# A nanobody against a DOMON domain-containing protein

The surface covered by this nanobody combines an exposed β-strand, a patch of aromatic side chains and several flanking loops that carry charged residues. It belongs to a DOMON domain-containing protein from Mucorineae. All structures here are computed, and every effect comes from comparing predicted complexes, with nothing measured.

Target sequence: MKYLFLLPFLMFVSAFCVYNDSEEVSFYIHQQPSNRGANVFKAFKRESLKPGQNACCPYTTYDCAEHTSQEEIITLRLKTQHPSGHYDFFFEVSFPAGGWIQFTGKEDSIRAYAYDAHGQSVDYAFTESSNTLIE

Starting nanobody: QVQLQESGGGLEQPGGSLRLSCATSGVDMDKTPFGWYRQAPGKQRELVATFKNPRNIKYADFVEGRFTISRDNAKNTVYLQMNGLRPEDTAVYYCHASFYNEREKSLEFYWGQGTQVTVSS

The two are predicted to dock like this:
């Protein structure tokens, strides 16, 4: 395919993304901080990613991926925000910086799917955090 | 496909005991962290106990040694043994599971419907 004029467009696709396709649950999202200089200040963060919303961070920038590589593993810390509004449920997910994670389902049965830059499903280390670890 | 069903709640006197059960289906018990949460009227749902595996069991501070979480893999059931009950333990108690489904390549979170525990004052 001959789309040299699509190079700027490909940079917009060159990102890690979070898609909240759940019906009811919002997510607090905070990329795990790096102690490597300036990207600590610009770590990817969303206070509340609501149902139907998405958010992306271009891995081509130092602010989103320390080594600007689509294969670099990034880690997000997330907190579920339920419509009933009652508790913090923290977990972490790690996936390639060129990939994405999609949340689906209802409040009592959330599923998360992660993909690499090539759209292939990837295995991740998912870690549940105690909800007593409120920021 | 995945289901969590709590039972064993009821009315008790202070100092009494109850054993809550969380019957599970569609989960691999050995690979699934479980938790018990509770929610009193007008309060936020709060963690009571977690069972990640036999060597990683945790309790909220307010439990003060009174509750014990356990797992029976043969019965696909997680328990919360509650001793020394107090009026402030009155709440709906929820079973929770979160796990990675290797076949579906997904992280999954499930809640039961809850069971009411009432401790008379």
């Amino acid at each position: 395919m001959k789309y040299l004029f699509l190079l700027p467009f490909l940079m917009f696709v060159s990102a890690f993304c979070v898609y909240n396709d759940s019906e009811e649950v919002s997510f607090y999202i905070h990329q795990q901080p790096s102690n490597r200089g300036a990207n600590v200040f610009k770590a990817f963060k969303r206070e509340s990613l609501k149902p139907g919303q998405n958010a992306c961070c271009p891995y081509t920038t130092y602010d989103c991926a320390e080594h600007t590589s689509q294969e670099e593993i990034i880690t997000l810390r997330l907190k579920t925000q339920h419509p009933s509004g009652h508790y913090d449920f923290f977990f972490e997910v790690s996936f390639p910086a060129g990939g994405w994670i999609q949340f689906t389902g209802k409040e009592d049965s959330i599923r998360a799917y992660a993909y690499d830059a090539h759209g292939q499903s990837v295995d991740y280390a998912f870690t549940e955090s105690s909800n007593t670890l409120i920021e | 496909q995945v289901q969590l069903q709590e039972s064993g709640g009821g009315l008790e006197q202070p100092g009494g005991s109850l054993r809550l059960s969380c019957a599970t289906s569609g989960v691999d018990m050995d690979k699934t962290p479980f938790g018990w949460y509770r929610q009193a009227p007008g309060k936020q749902r709060e963690l009571v106990a977690t069972f990640k595996n036999p060597r990683n069991i945790k309790y909220a501070d307010f439990v003060e040694g009174r509750f014990t979480i356990s797992r029976d893999n043969a019965k696909n059931t997680v328990y919360l043994q509650m001793n020394g009950l107090r009026p402030e333990d009155t709440a709906v108690y929820y079973c929770h599971a979160s796990f990675y489904n290797e076949r579906e390549k997904s992280l999954e979170f499930y809640w039961g419907q809850g069971t009411q525990v009432t401790v008379s004052s």

Numbering is sequential along each chain and follows no antibody scheme. The binder's CDR3 runs alongside the target strand from S109 to Y113, with binder L107 and F109 making backbone hydrogen bonds to target A112 and I110. Their side chains reach the aromatic patch of target F89, F91 and F126. Nearby, the binder's framework meets target H86, Y87 and D108.

Each round mutates the parent, meaning the best design so far. Mutations are carried forward only when they improve on it.

## Round 1: K105M

For the K105M variant, the predicted affinity declines. In the parent, CDR3 residue K105 lies against target S121 and forms a salt bridge with target D123. Methionine has a similar reach but no charge, and the variant cannot be placed reliably on the target. Losing the charge pair is the likely cause.

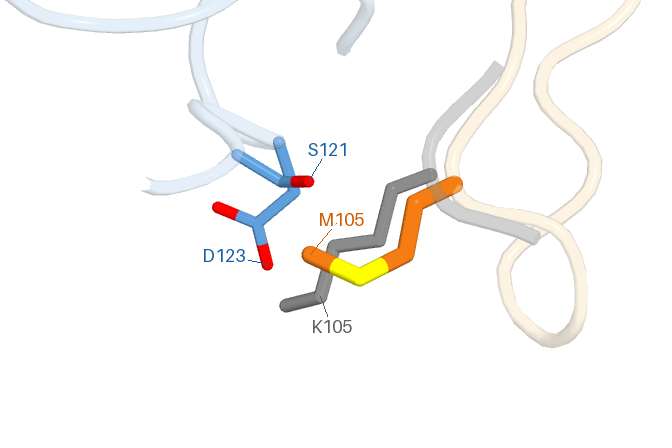
K105M beside target S121 and D123, with the old side chain in gray, the new one in orange and target residues in blue. The close-ups each come from a single predicted structure, whose polar contacts are dashed; the text goes by what most predictions agree on, which may be fewer bonds.

## Round 2: S106P

Here S106P sharply lowers predicted binding. Binder S106 touches target Y113 just before the paired stretch of CDR3, and with proline no dependable complex emerges. Proline restricts the backbone, which may disturb the approach to the target strand, though its ring could also simply crowd the site.

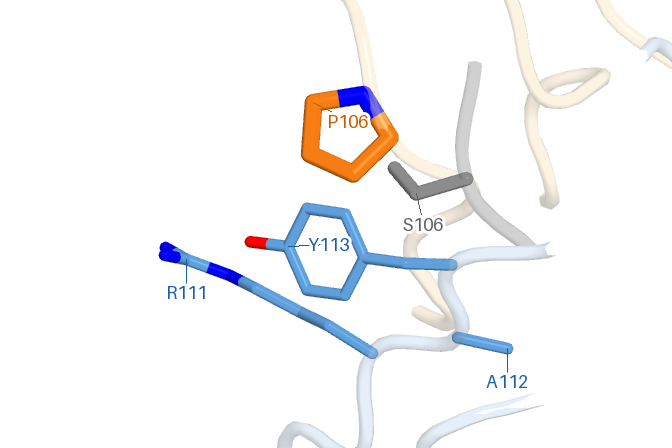
S106P with target R111, A112 and Y113.

## Round 3: Y100V+S106I+L107H

With Y100V+S106I+L107H in place, the modelled binder falls far behind the parent. These CDR3 mutations remove the Y100 hydrogen bond to target D123, add bulk beside target Y113, and put a polar ring where leucine meets target F91 and F126. The variant has no well-defined position, and the loss cannot be assigned to any one mutation.

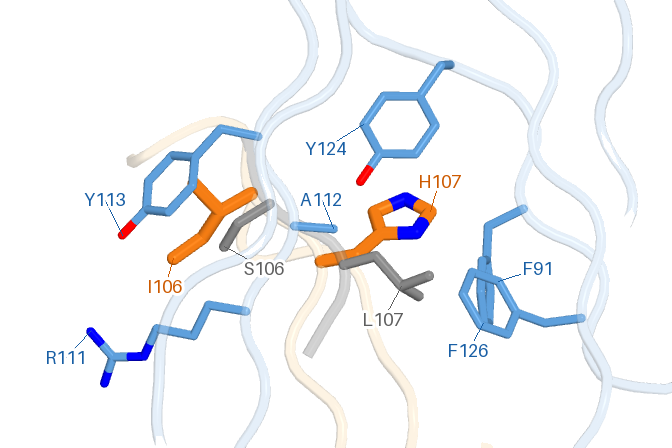
L107H and S106I near target F91, Y113 and F126.

## Round 4: S98D+E104D+S106R

For S98D+E104D+S106R, the computed affinity drops steeply. In the parent's CDR3, S98 has no lasting target contact, E104 grazes target R111 and Y113, and S106 rests against Y113. The variant's placement is uncertain. A long arginine next to target R111 could bring crowding and repulsion, but either aspartate may also contribute.

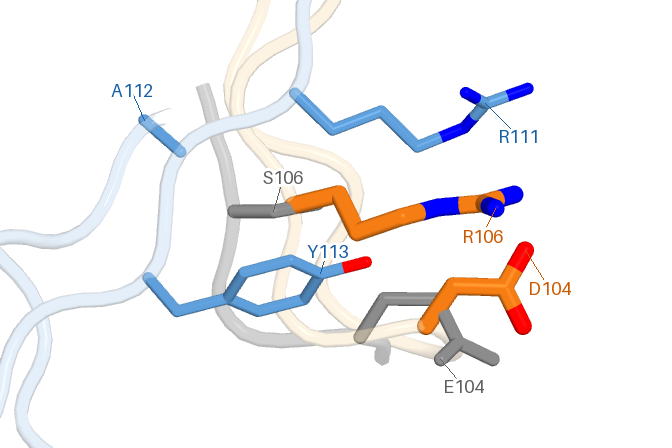
S106R and E104D near target R111, A112 and Y113.

## Round 5: L107D

Here L107D greatly weakens predicted binding. The binder's leucine sits against target F91 and F126 while its backbone pairs with A112. With aspartate, no reliable arrangement is found. Burying a carboxylate among aromatic rings costs it its water and offers no counter-charge, so this position probably needs a nonpolar side chain.

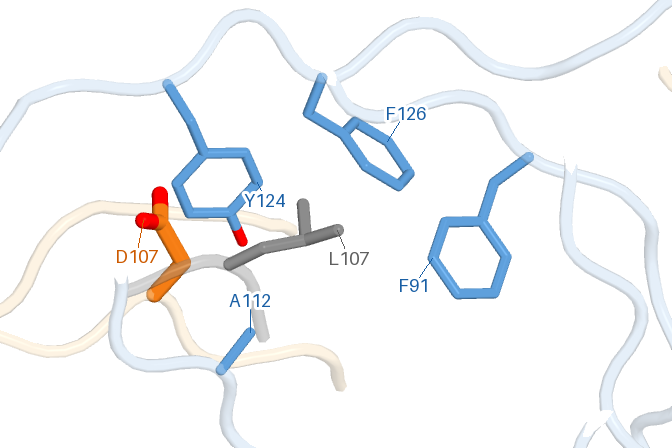
L107D among target F91, A112, Y124 and F126.

## Round 6: H96F+F109Y+Y110I

With H96F+F109Y+Y110I in place, the binder is predicted to underperform the parent. In CDR3, H96 touches target F89, F109 nestles against target F89, F91 and I110, and Y110 hydrogen-bonds to target R111. The variant does not dock convincingly. An added hydroxyl at 109 may suit its greasy surroundings poorly, although the mutations are not separated.

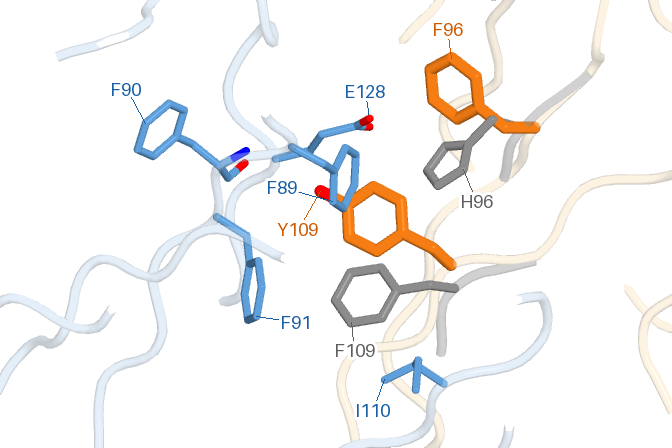
F109Y and H96F, laid onto the parent's pose, near target F89, F91 and I110.

## Round 7: Y100D+F109I+Y110F

For Y100D+F109I+Y110F, the expected affinity falls. Binder position 100 trades its hydrogen bond to target D123 for a like charge, position 109 loses its ring beside target F89 and F91, and position 110 loses its hydroxyl near target R111. No trustworthy complex results, so charge repulsion and poorer packing both remain possible explanations.

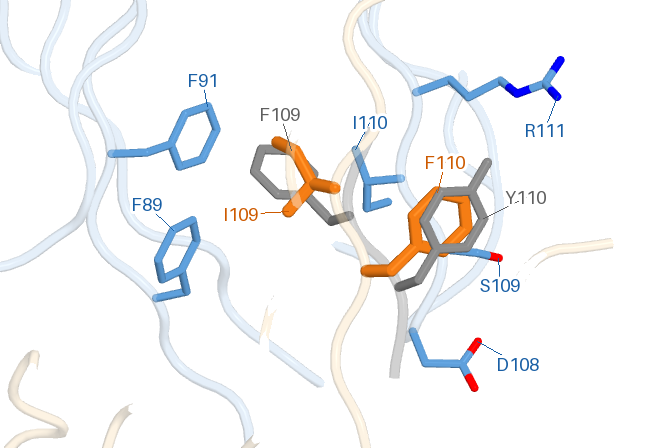
F109I and Y110F near target F89, F91, S109 and R111.

## Round 8: K105R

Here K105R keeps predicted binding steady, so the parent retains lysine. Arginine reproduces both the contact with target S121 and the salt bridge to target D123. Set beside the methionine result, this suggests that positive charge matters more at binder position 105 than the exact side chain.

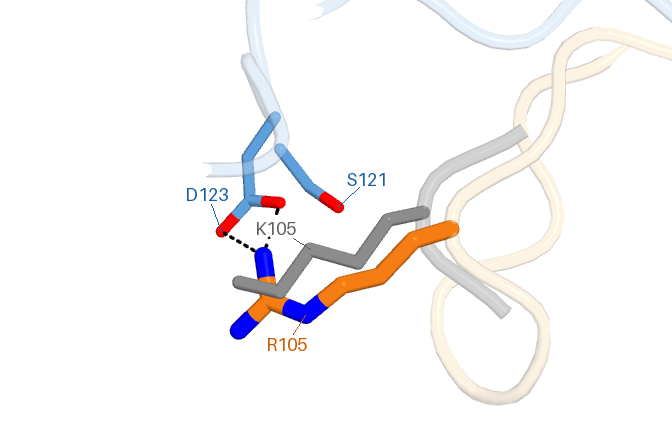
K105R beside target S121 and D123.

## Round 9: Y110L

With Y110L in place, the modelled binder outbinds the parent and replaces it. The tyrosine's contact with target S109 and hydrogen bond to target R111 disappear, and leucine only brushes target D108. Meanwhile, binder E104 gains a salt bridge to R111. Removing the tyrosine may free that arginine for a better partner, showing how a lost hydrogen bond can accompany a net gain.

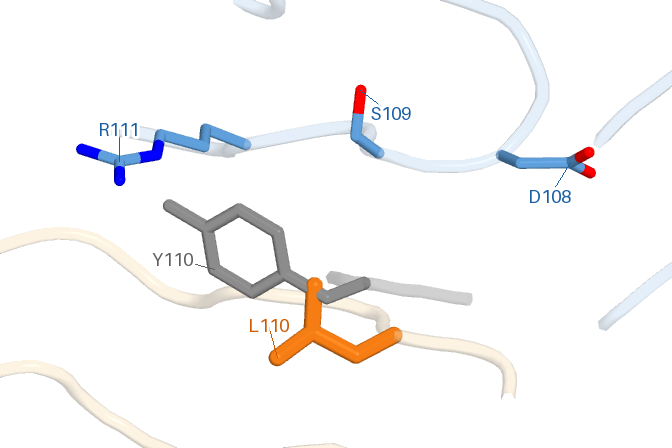
Y110L near target D108, S109 and R111.

## Round 10: Y100F+F109R+L110I

For Y100F+F109R+L110I, the predicted affinity decreases. The binder adopts a different pose, in which F100 touches target F126 without bonding to D123, and I110 makes no persistent contact. Binder R109 gives up target F91 and the backbone pairing with target I110, instead forming hydrogen bonds to H82 and H86 and salt bridges to E107 and D108. These polar contacts apparently fail to repay the lost arrangement, though no mutation is isolated.

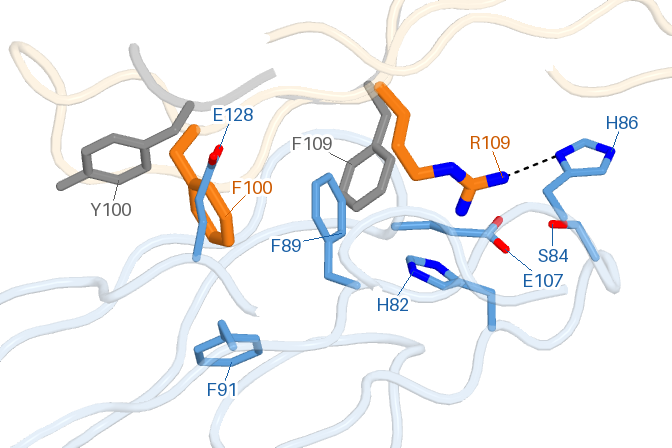
F109R and Y100F, with the old binder laid onto the new pose, near target H82, H86, F89, F91 and E107.

## Round 11: H96V+S98L+E108W

Here H96V+S98L+E108W raises predicted binding, and all three CDR3 mutations enter the parent. Binder V96 keeps the contact with target F89. L98 reaches target F89 and T132, where serine only skimmed S130. W108 lies against target R111, giving up glutamate's salt bridge but offering a broad ring of the kind arginine often stacks on.

The pose shifts, letting framework Y37 hydrogen-bond to the backbone of target D88 and framework W111 touch target H82. Better nonpolar coverage is a plausible explanation, but the credit belongs to the set.

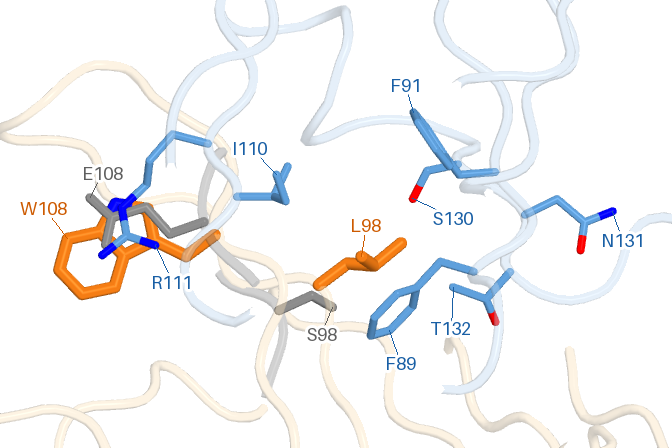
S98L and E108W near target F89, R111, S130 and T132.

## Round 12: L110Y

With L110Y in place, the binder is expected to bind far less well than the parent. Both the leucine and the restored tyrosine make only glancing contact with target F89, so these contacts do not explain the drop. The direction agrees with round 9, where leucine is also preferred.

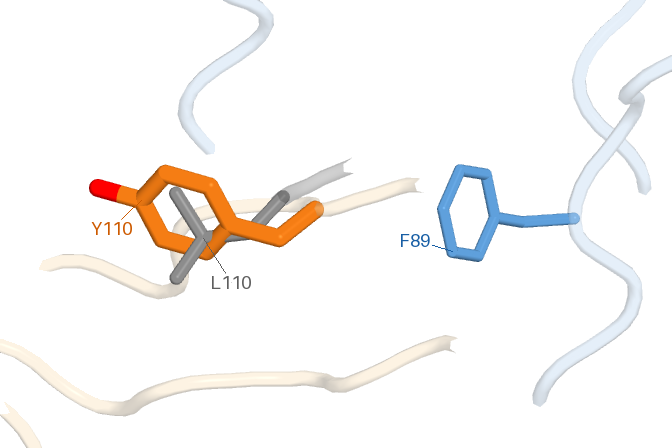
L110Y near target F89.

## Round 13: Y100V

For Y100V, the computed affinity holds steady, and the parent keeps tyrosine. Valine retains target F126 but loses T127 and the hydrogen bond to D123, against which binder K105 now rests. The framework contacts gained in round 11 also vanish. The tyrosine thus seems dispensable in this parent, which casts suspicion on the other mutations of round 3.

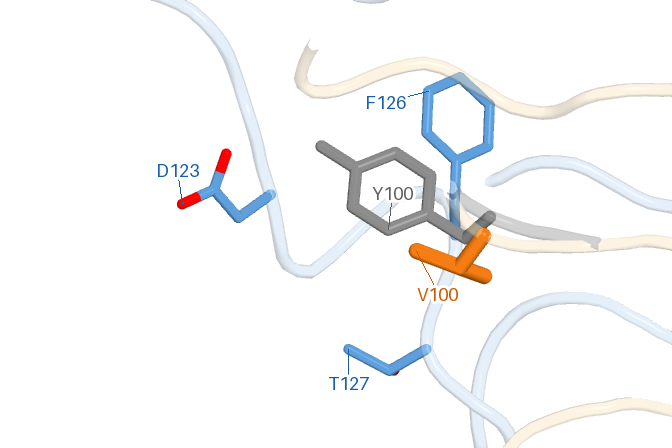
Y100V near target D123, F126 and T127.

## Round 14: F109H

Here F109H lowers predicted binding substantially. The binder's phenylalanine fills a site formed by target T80, F89, F91 and I110, and the histidine variant has no credible docked position. A smaller, polar ring probably fills this hydrophobic site poorly, consistent with the earlier losses whenever F109 is replaced.

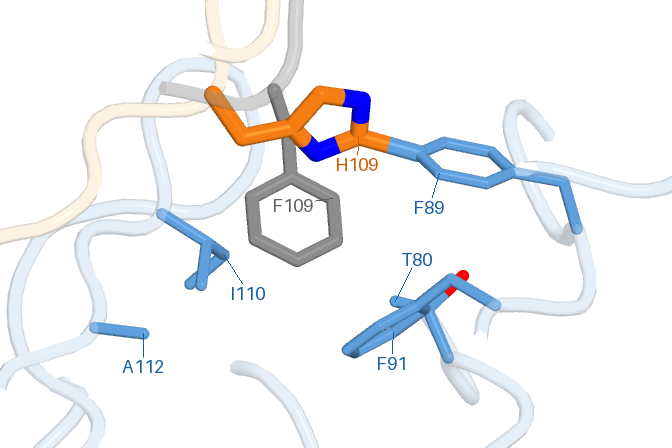
F109H among target T80, F89, F91 and I110.

## Round 15: S106Y

With S106Y in place, the modelled binder trails the parent by a wide margin. Serine's contact with target Y113 gives way to an unresolved placement. Proline, isoleucine, arginine and tyrosine at binder position 106 all appear in much poorer variants, the middle two alongside other mutations. Their shared feature is greater bulk, suggesting that space is tight.

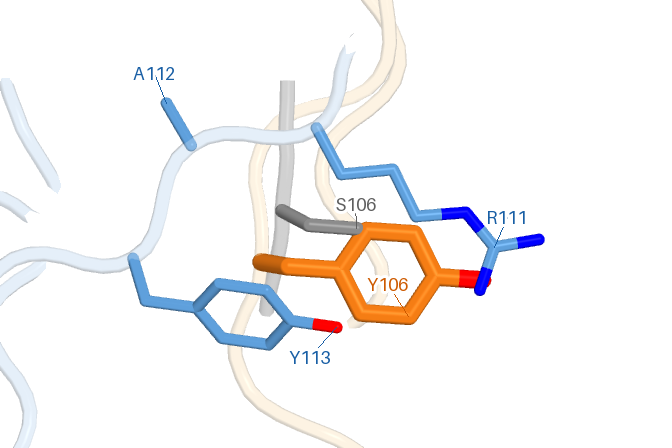
S106Y with target R111, A112 and Y113.

## Round 16: W108Y

For W108Y, the predicted affinity declines markedly. Binder W108 lies against target R111, whereas the tyrosine variant cannot be positioned with any certainty. Since glutamate serves here in earlier parents, tryptophan is not the only workable residue. Tyrosine may offer neither glutamate's charge nor tryptophan's broad face.

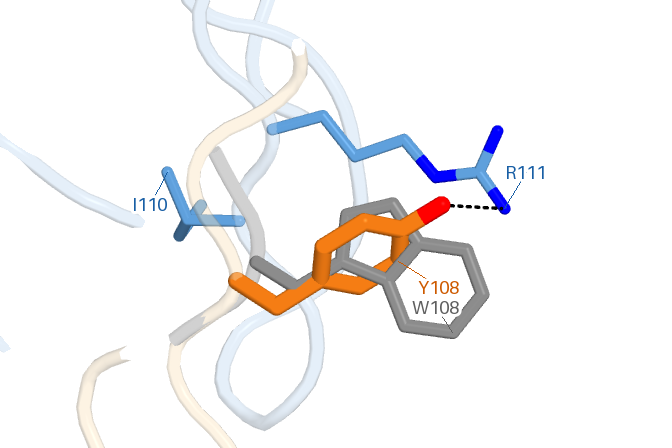
W108Y beside target I110 and R111.

## Round 17: P33L

Here P33L strongly raises predicted binding and is carried forward. This CDR1 proline only grazes target T132, and leucine makes no sustained target contact, so direct contacts do not account for the gain. The pose shifts: framework Y37 trades its hydrogen bond to the target D88 backbone for a hydrogen bond and close contact with H86, while framework R45 meets target G85. Replacing proline may let the binder settle more favorably.

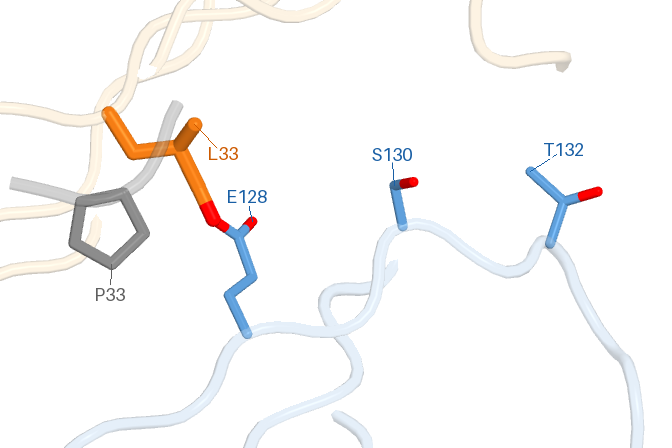
P33L near target E128, S130 and T132.

## The resulting design

The best design carries P33L+H96V+S98L+E108W+Y110L. Its interface is predicted with confidence, and its computed binding is far better than that of the starting nanobody.

Final nanobody: QVQLQESGGGLEQPGGSLRLSCATSGVDMDKTLFGWYRQAPGKQRELVATFKNPRNIKYADFVEGRFTISRDNAKNTVYLQMNGLRPEDTAVYYCVALFYNEREKSLWFLWGQGTQVTVSS

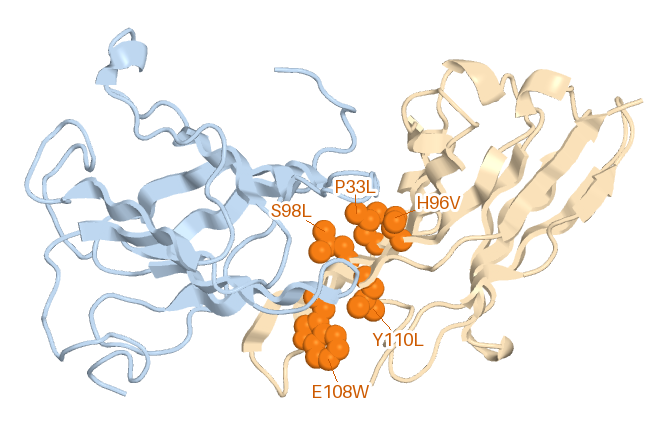
The whole final complex, with the target in pale blue, the binder in pale orange and side chains that differ from the start as orange spheres.

## What the target wants from a binder

The predictions favor a CDR3 that pairs its backbone with target I110 and A112 and covers the neighboring aromatic patch with nonpolar side chains. Binder F109 against target F89 and F91, and L107 against Y124 and F126, form the core. Binder V96 and L98, gained together with W108, extend the coverage of F89.

Around this core, the models favor tryptophan at binder 108 and glutamate at 104 facing target R111, a small serine at 106, and leucine at 110. Lysine or arginine suits 105, although its salt bridge to target D123 is absent from the final model. Position 100 tolerates valine as well as tyrosine. Framework Y37, R45, L47 and W111 cover the target loop around H86 and Y87, an arrangement reached with leucine at binder 33.

The predictions argue against negative charge at binder 107, polar replacements for F109, bulk or proline at 106, methionine at 105, and tyrosine at 108 or 110.